Designing a nanobody against acyl carrier protein

How does a binder grip a surface where greasy side chains lie among acidic ones? This site on acyl carrier protein offers leucine, valine and aromatic residues to cover, but burying the neighbouring carboxylates without polar partners costs energy. All structures and outcomes here are model predictions, and none has been checked by experiment.

Target: MNKEEIITKINGFLVDEFEVEEELIEPQADLKETLDLDSLDYVDLVVEIESNFGFKVSPEDFTEIKTFQDFYDYVIQKVEAQ

Starting nanobody: QVQLQESGGGLVQPGGSLRLSCTASESISSLALVGWYRQISGKERELVARILIIFGEPDYSDSVKGRFTITRDNTKNTVYLQMNSLKRGDTAVYYCNAKKIVDARIQDIWGQGTQVTVSS

This is the structural model for those sequences.
């Protein structure tokens, strides 16, 4: 799965499963503010990530994730490390 | 299997304080969400407070905002609920709950509960 396919898959489930406004998804946009998810939604989001990409998410992974680009880079790096 | 052990419940006067502890049998960083629910006698179990481990953000029910604080200590595998300005209506059994993600599924883990009684 190449980088563009990963990004497309991420944005797809954000819009489809979490009802994130597609127009607000921009690489420089703040991730948390744009997602506007509650604690249970974030648990579901982690499930979606692990289900789609096959890697385990851990809390230390998220300390530097602020924008959508940071999130994409994180997922890409984890997929490529497999 | 993850196990949760609550402690810190007891009898306290209105306006008093208690701190509940929930100790996990494994690292808290392996859990997704840890929180406290309570069951007031004759009512359904309700959310009190929870903390998302991944982002570290707490979430509170409206009835406890400003009075209760949830925190964690990863070195002790423990989540705390600091309960201040206690009211008679806070009398309940308090349960610790954790959600763990295993093979892209959510595993729900409950403690046995600890009684909190607010009375003169």
């Amino acid at each position: 799965m190449n980088k563009e396919e990963i990004i497309t898959k991420i944005n797809g489930f954000l819009v489809d499963e979490f009802e994130v406004e597609e127009e607000l998804i921009e690489p420089q946009a703040d991730l948390k503010e744009t997602l506007d998810l509650d604690s249970l939604d974030y648990v579901d989001l982690v499930v979606e990530i692990e289900s789609n990409f096959g890697f385990k998410v851990s809390p230390e992974d998220f300390t530097e994730i602020k924008t959508f680009q940071d999130f994409y880079d994180y997922v890409i790096q984890k997929v490529e490390a497999q | 299997q993850v196990q949760l052990q609550e402690s810190g419940g007891g009898l306290v006067q209105p306006g008093g304080s208690l701190r509940l502890s929930c100790t996990a049998s494994e690292s808290i960083s392996s859990l997704a969400l840890v929180g406290w629910y309570r069951q007031i006698s004759g009512k359904e179990r309700e959310l009190v407070a929870r903390i998302l481990i991944i982002f570290g953000e707490p979430d509170y029910s409206d009835s406890v905002k400003g009075r209760f604080t949830i925190t964690r200590d990863n070195t002790k595998n423990t989540v705390y609920l600091q309960m201040n300005s206690l009211k008679r209506g806070d009398t309940a059994v308090y349960y610790c709950n954790a959600k763990k993600i295993v093979d892209a599924r959510i595993q729900d883990i409950w403690g046995q509960g600890t009684q909190v009684t607010v009375s003169s």

Numbering runs sequentially along each chain, without an antibody scheme. Substitutions are always in the nanobody, and each variant is built from and compared with the current lead, initially the starting design.

1. What does Leu52→Phe/Ile54→Leu/Phe55→Gly/Ile101→Glu do? Prediction: it ranks far worse, with no reliable binding pose. The original CDR2 residues cover target Tyr42, Val46 and Phe62, while Ile101 in CDR3 lies on target Val43, Val46 and Val47. A carboxylate among those valines is plausibly costly, but its effect cannot be separated from the rest.

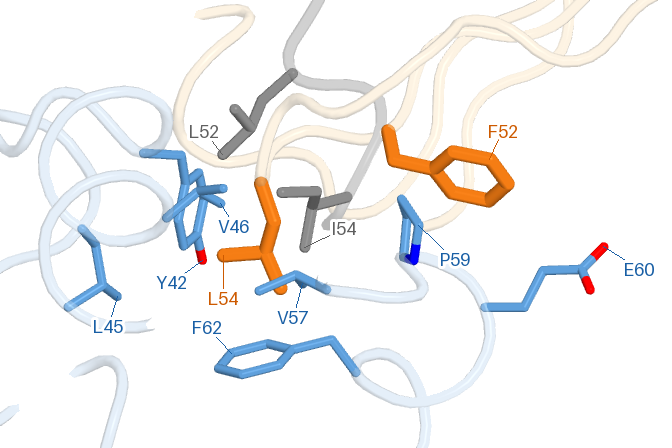
Ile54→Leu and Leu52→Phe near target Tyr42, Val46 and Phe62, with old side chains gray, new ones orange and target residues blue. These views use one predicted model apiece and draw its polar contacts as dashes; the text goes by what most predictions agree on, which may be fewer bonds.

2. How does Leu33→Pro/Glu57→Leu/Ile101→Ala/Ala104→Arg fare? Prediction: it is severely damaging, and the complex becomes uncertain. In the current lead, Leu33 in CDR1 covers target Leu40 and Val43, Glu57 pairs with target Lys32, and Ala104 rests on target Ser51. Shrinking both Leu33 and Ile101 may leave too little nonpolar contact.

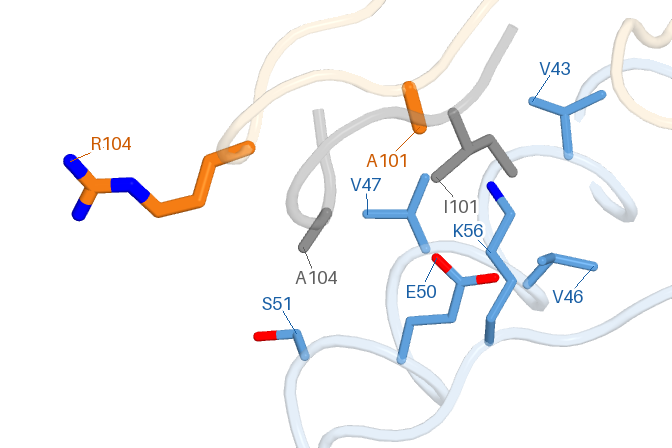
Ile101→Ala and Ala104→Arg, overlaid on the earlier pose, beside target Val43, Val47 and Ser51.

3. What about Ile54→Met/Glu57→Leu in CDR2? Prediction: it ranks better and becomes the current lead. Flexible Met54 keeps target Phe62 and exchanges Val46 for Pro59. Position 57 gives up its salt bridge to target Lys32 and lies against Tyr42. Nearby, binder Arg50 gains a salt bridge to target Asp38, and binder Asp59 hydrogen-bonds to the target Ser39 backbone, despite approaching Asp38. Either substitution could drive the gain.

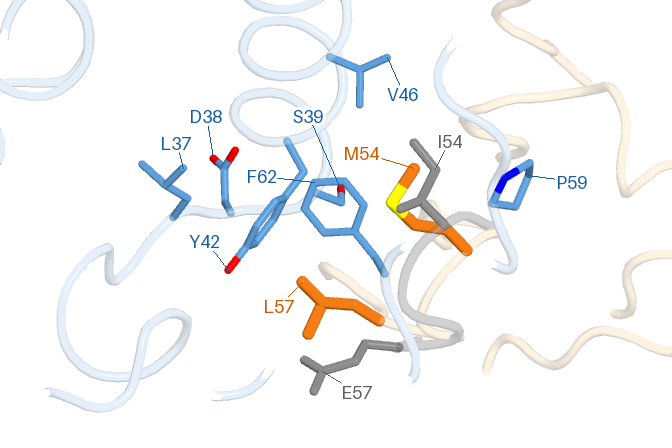
Ile54→Met and Glu57→Leu with target Asp38, Tyr42, Pro59 and Phe62.

4. Where does Ser29→Phe/Phe55→Ala leave the design? Prediction: it underperforms in silico. Phe29 only grazes target Pro59, as serine did. Ala55 loses the ring's contacts with target Lys32, Tyr42 and Phe62, so surface is uncovered here with no evident compensation.

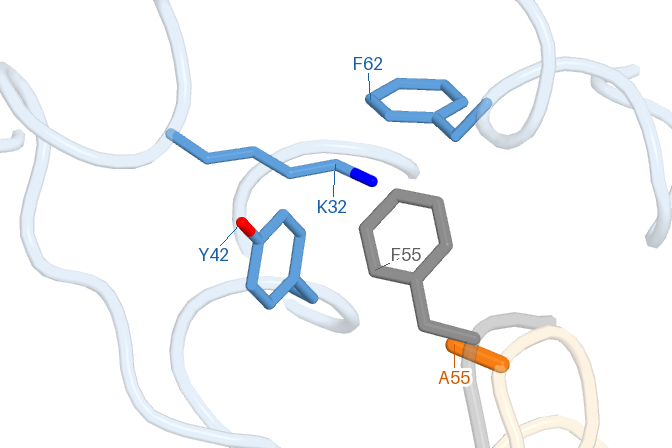
Phe55→Ala beside target Lys32, Tyr42 and Phe62.

5. What follows from Ser29→Asp/Ala104→Gly? Prediction: the variant ranks much worse. Position 29 still skims target Pro59. Ala104 sat against target Glu50 and Ser51, whereas glycine merely brushes Val47, and binder Asp59 loses its hydrogen bonds to target Ser39. A looser CDR3 or extra negative charge near an acidic target could be responsible.

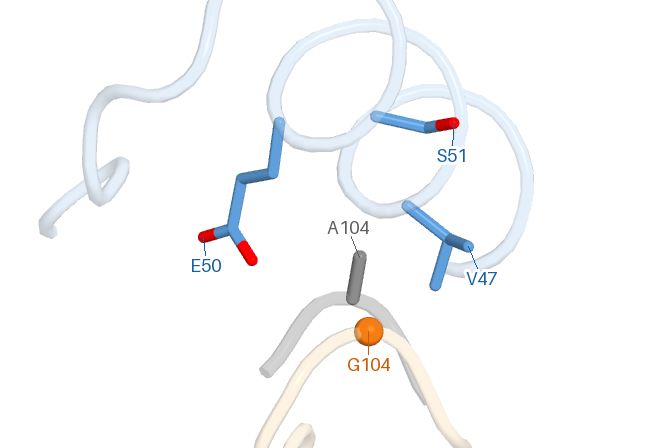
Ala104→Gly near target Val47, Glu50 and Ser51.

6. How does Ser29→Phe/Leu52→Thr/Asp59→Ser/Ile106→Asp compare? Prediction: it falls far below the current lead, without a dependable pose. The changes reach Leu52's packing on target Ser39 and Tyr42, Asp59's hydrogen bonds, and Ile106's cover of target Val43 and Val47. Aspartate seems a poor partner for valines, though it is not tested alone.

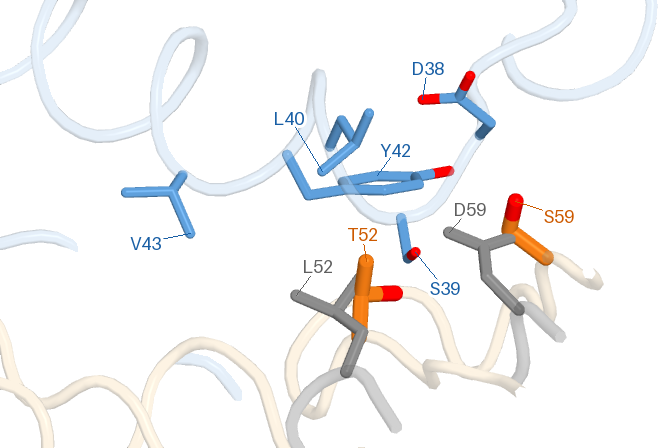
Asp59→Ser and Leu52→Thr around target Asp38, Ser39 and Tyr42.

7. What happens with Leu52→Ser/Phe55→Ala? Prediction: it is tolerated, ranking about level, and the current lead stays. Ser52 scarcely reaches target Ser39, but Ala55 now settles against Ser39 and Tyr42, and binder Ser29 and Ile53 meet target Glu60. Unlike in variant 4, Ala55 finds a partner, perhaps because the smaller residue 52 lets the loop reseat.

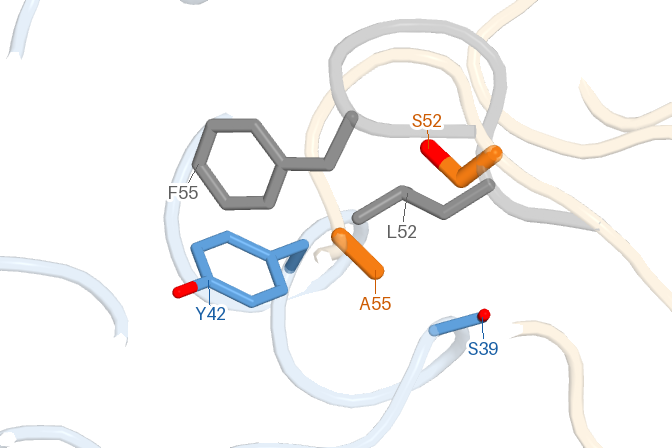
Phe55→Ala and Leu52→Ser beside target Ser39 and Tyr42, with the old binder overlaid on the new pose.

8. What is the effect of Leu33→Ser/Ile101→Leu? Prediction: it is heavily damaging, leaving no trustworthy pose. Both original residues cover target Val43. Serine removes nonpolar surface, while leucine keeps it but moves the branch point, so either lost coverage or altered shape may matter.

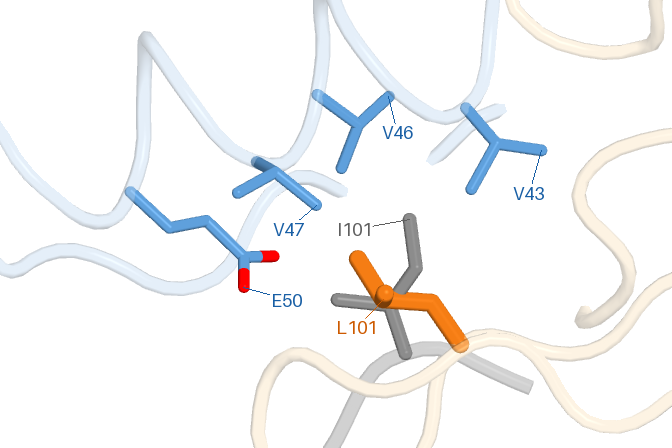
Ile101→Leu among target Val43, Val46 and Val47.

9. How is Leu52→Val/Asp59→Thr received? Prediction: it ranks far worse. Val52 retains contact with target Ser39 and Tyr42, but Thr59 hardly touches Ser39, to which aspartate hydrogen-bonded. Binder Arg50 loses its salt bridge to target Asp38, and Leu33 leaves target Ser39 and Leu40. Asp59 may help organize this region despite its like-charged neighbour.

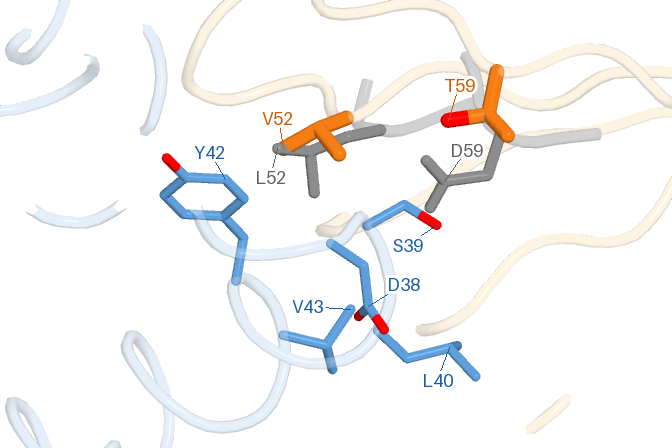
Leu52→Val and Asp59→Thr near target Asp38, Ser39 and Tyr42.

10. What comes of Ala32→Arg/Leu33→Ala/Leu52→Phe/Phe55→Asn? Prediction: it underperforms badly in silico, and its placement is unresolved. Ala32 and Leu33 both lay against target Val43, so a bulky charge and a shortened side chain arrive at a nonpolar spot. The two CDR2 changes beside target Tyr42 may also contribute.

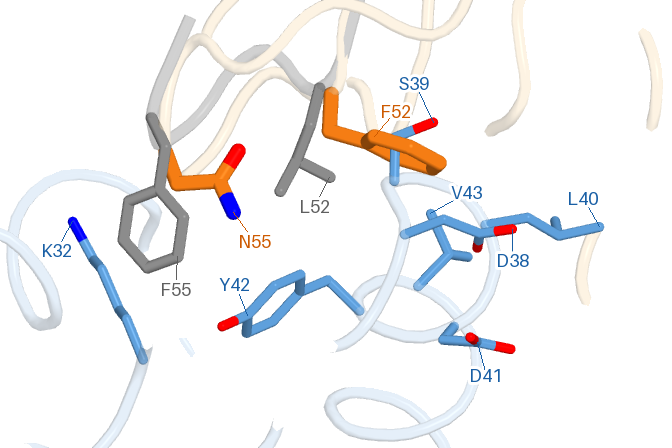
Leu52→Phe and Phe55→Asn, overlaid on the earlier pose, near target Lys32, Ser39 and Tyr42.

11. And Ser29→His/Leu33→Ile/Leu57→Tyr/Ala104→Gly? Prediction: the ranking drops steeply, and no convincing pose emerges. Isoleucine may fit target Ser39, Leu40 and Val43 less well than leucine, and Tyr57 adds bulk where leucine met target Tyr42. Gly104 also recurs from variant 5, so the cause remains open.

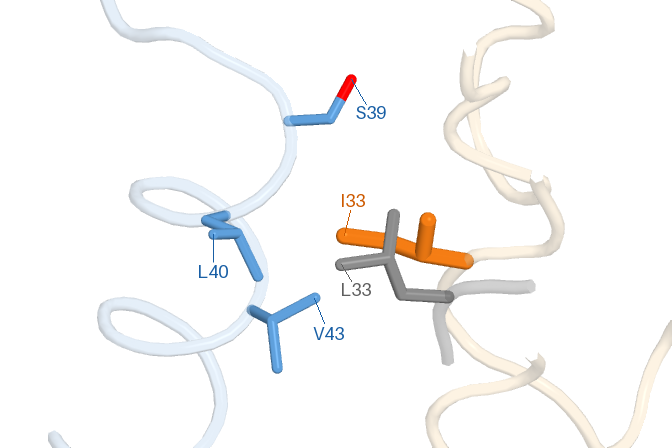
Leu33→Ile beside target Ser39, Leu40 and Val43.

12. What does Asp59→Glu/Ala104→Ser bring? Prediction: it ranks worse. The longer Glu59 keeps a hydrogen bond to target Ser39 but loses the one to its backbone, and binder Arg50 parts from target Asp38. Ser104 only skims target Glu50 and Ser51, where alanine packed. Both positions appear sensitive to exact fit.

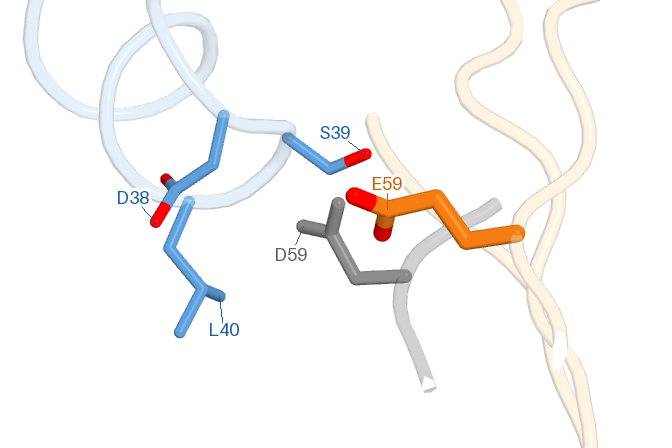
Asp59→Glu near target Asp38, Ser39 and Leu40.

13. Where does Ser29→Leu/Ile101→Asp land? Prediction: far behind the current lead, with no credible pose. Ser29 had little contact to lose, whereas Ile101 covered target Val43, Val46 and Val47. A carboxylate among those valines, near target Glu50, is the likelier culprit.

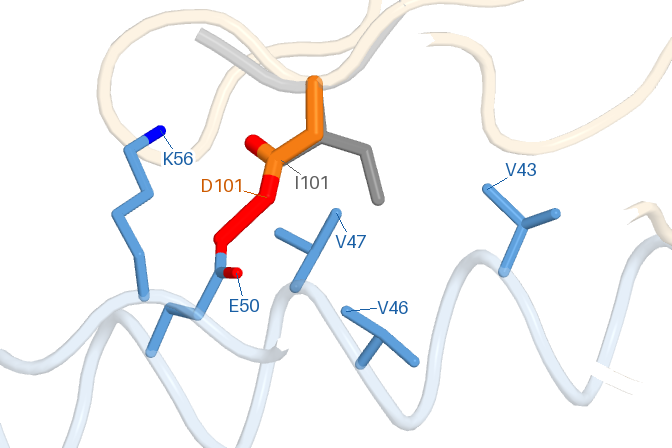
Ile101→Asp facing target Val43, Val46, Val47 and Glu50.

14. How does Leu52→Ser/Phe55→Ala/Gly56→Asp/Gln107→Tyr perform? Prediction: it outperforms the current lead in silico and replaces it. Ser52 keeps only target Ser39. Ala55 retains target Tyr42 and makes a backbone hydrogen bond to Lys32, while binder Met54 extends onto target Tyr42 and Val46. Only Asp56 and Tyr107 distinguish this from variant 7, yet neither steadily touches the target. Their contacts cannot explain the gain, which may come through loop shape.

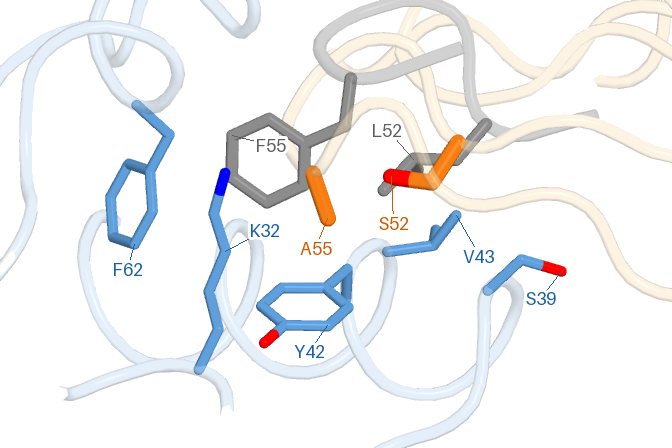
Phe55→Ala and Leu52→Ser with target Lys32, Ser39 and Tyr42.

15. What results from Ser29→Leu/Ile101→Arg? Prediction: it is strongly damaging. Arg101 forms a salt bridge with target Glu50 but abandons the valines and the backbone hydrogen bond to target Lys56. Leu29 touches target Glu60 but cannot keep serine's hydrogen bond. The new ion pair apparently fails to repay these losses.

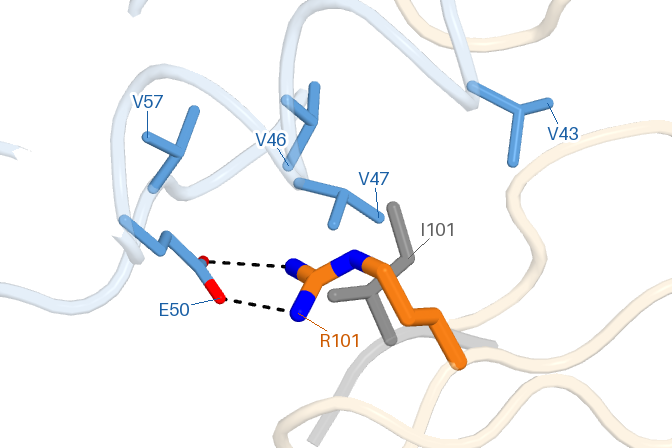
Ile101→Arg near target Val43, Val46, Val47 and Glu50.

16. What about Ser52→Met/Met54→Trp/Asp59→Arg/Ala104→Tyr? Prediction: it ranks much worse, and the pose is undetermined. Every side chain grows, including Met54, already fitted among target Tyr42, Val46, Pro59 and Phe62, and Ala104, close against target Glu50 and Ser51. Crowding is a reasonable guess, as is disruption of Asp59's hydrogen bonds.

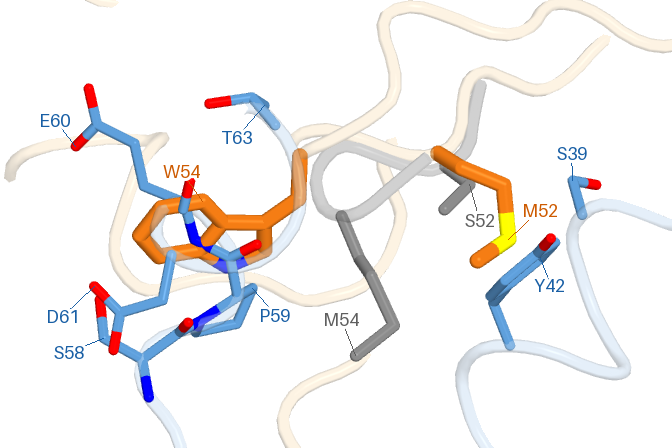
Met54→Trp and Ser52→Met, overlaid on the earlier pose, near target Ser39, Tyr42 and Pro59.

17. How does Ser29→Thr/Arg50→Lys/Ser52→Gln/Leu57→Asp fare? Prediction: it underperforms by a wide margin in silico, with no settled pose. Arg50 engaged target Asp38, Ser39 and Leu40, a network that lysine may not reproduce. Asp57 puts negative charge where leucine lay against target Asp38 and Tyr42, which could add repulsion.

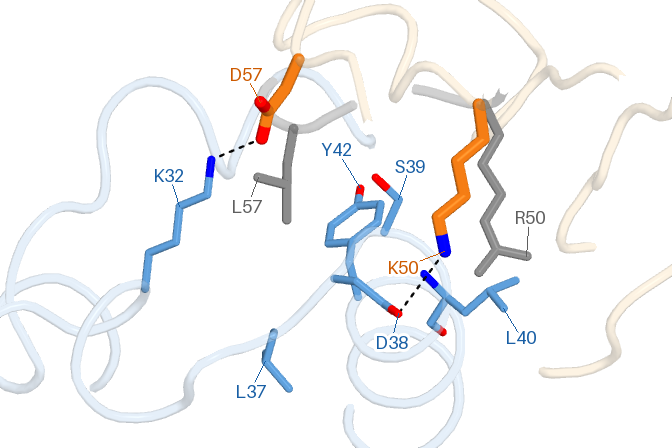
Arg50→Lys and Leu57→Asp around target Asp38, Ser39, Leu40 and Tyr42.

The best design overall is variant 14, carrying Leu52→Ser/Ile54→Met/Phe55→Ala/Gly56→Asp/Glu57→Leu/Gln107→Tyr. It ranks far better than the start, and its interface is modelled with confidence.

Final nanobody: QVQLQESGGGLVQPGGSLRLSCTASESISSLALVGWYRQISGKERELVARISIMADLPDYSDSVKGRFTITRDNTKNTVYLQMNSLKRGDTAVYYCNAKKIVDARIYDIWGQGTQVTVSS

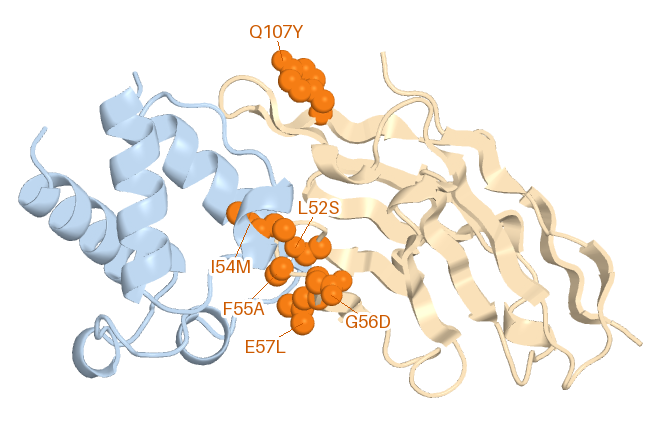
The final complex, with the target pale blue, the nanobody pale orange and side chains that differ from the start as orange spheres.

So what does this target want? The predictions favor aliphatic cover of target Leu40, Val43, Val46 and Val47, supplied by binder Leu33, Ile101 and Ile106. Around target Tyr42 and Phe62, they favor flexible Met54 and nonpolar Leu57, with small residues at 52 and 55 when Asp56 and Tyr107 accompany them.

At the polar rim, they favor binder Arg50 against target Asp38, binder Asp59 hydrogen-bonded to target Ser39, binder Ser29 against target Glu60, and compact Ala104 beside target Glu50 and Ser51. They disfavor charge of either sign on the valine patch, replacing Leu33, and enlarging several closely fitted residues at once. Since every variant combines substitutions, these preferences are inferences from recurring patterns.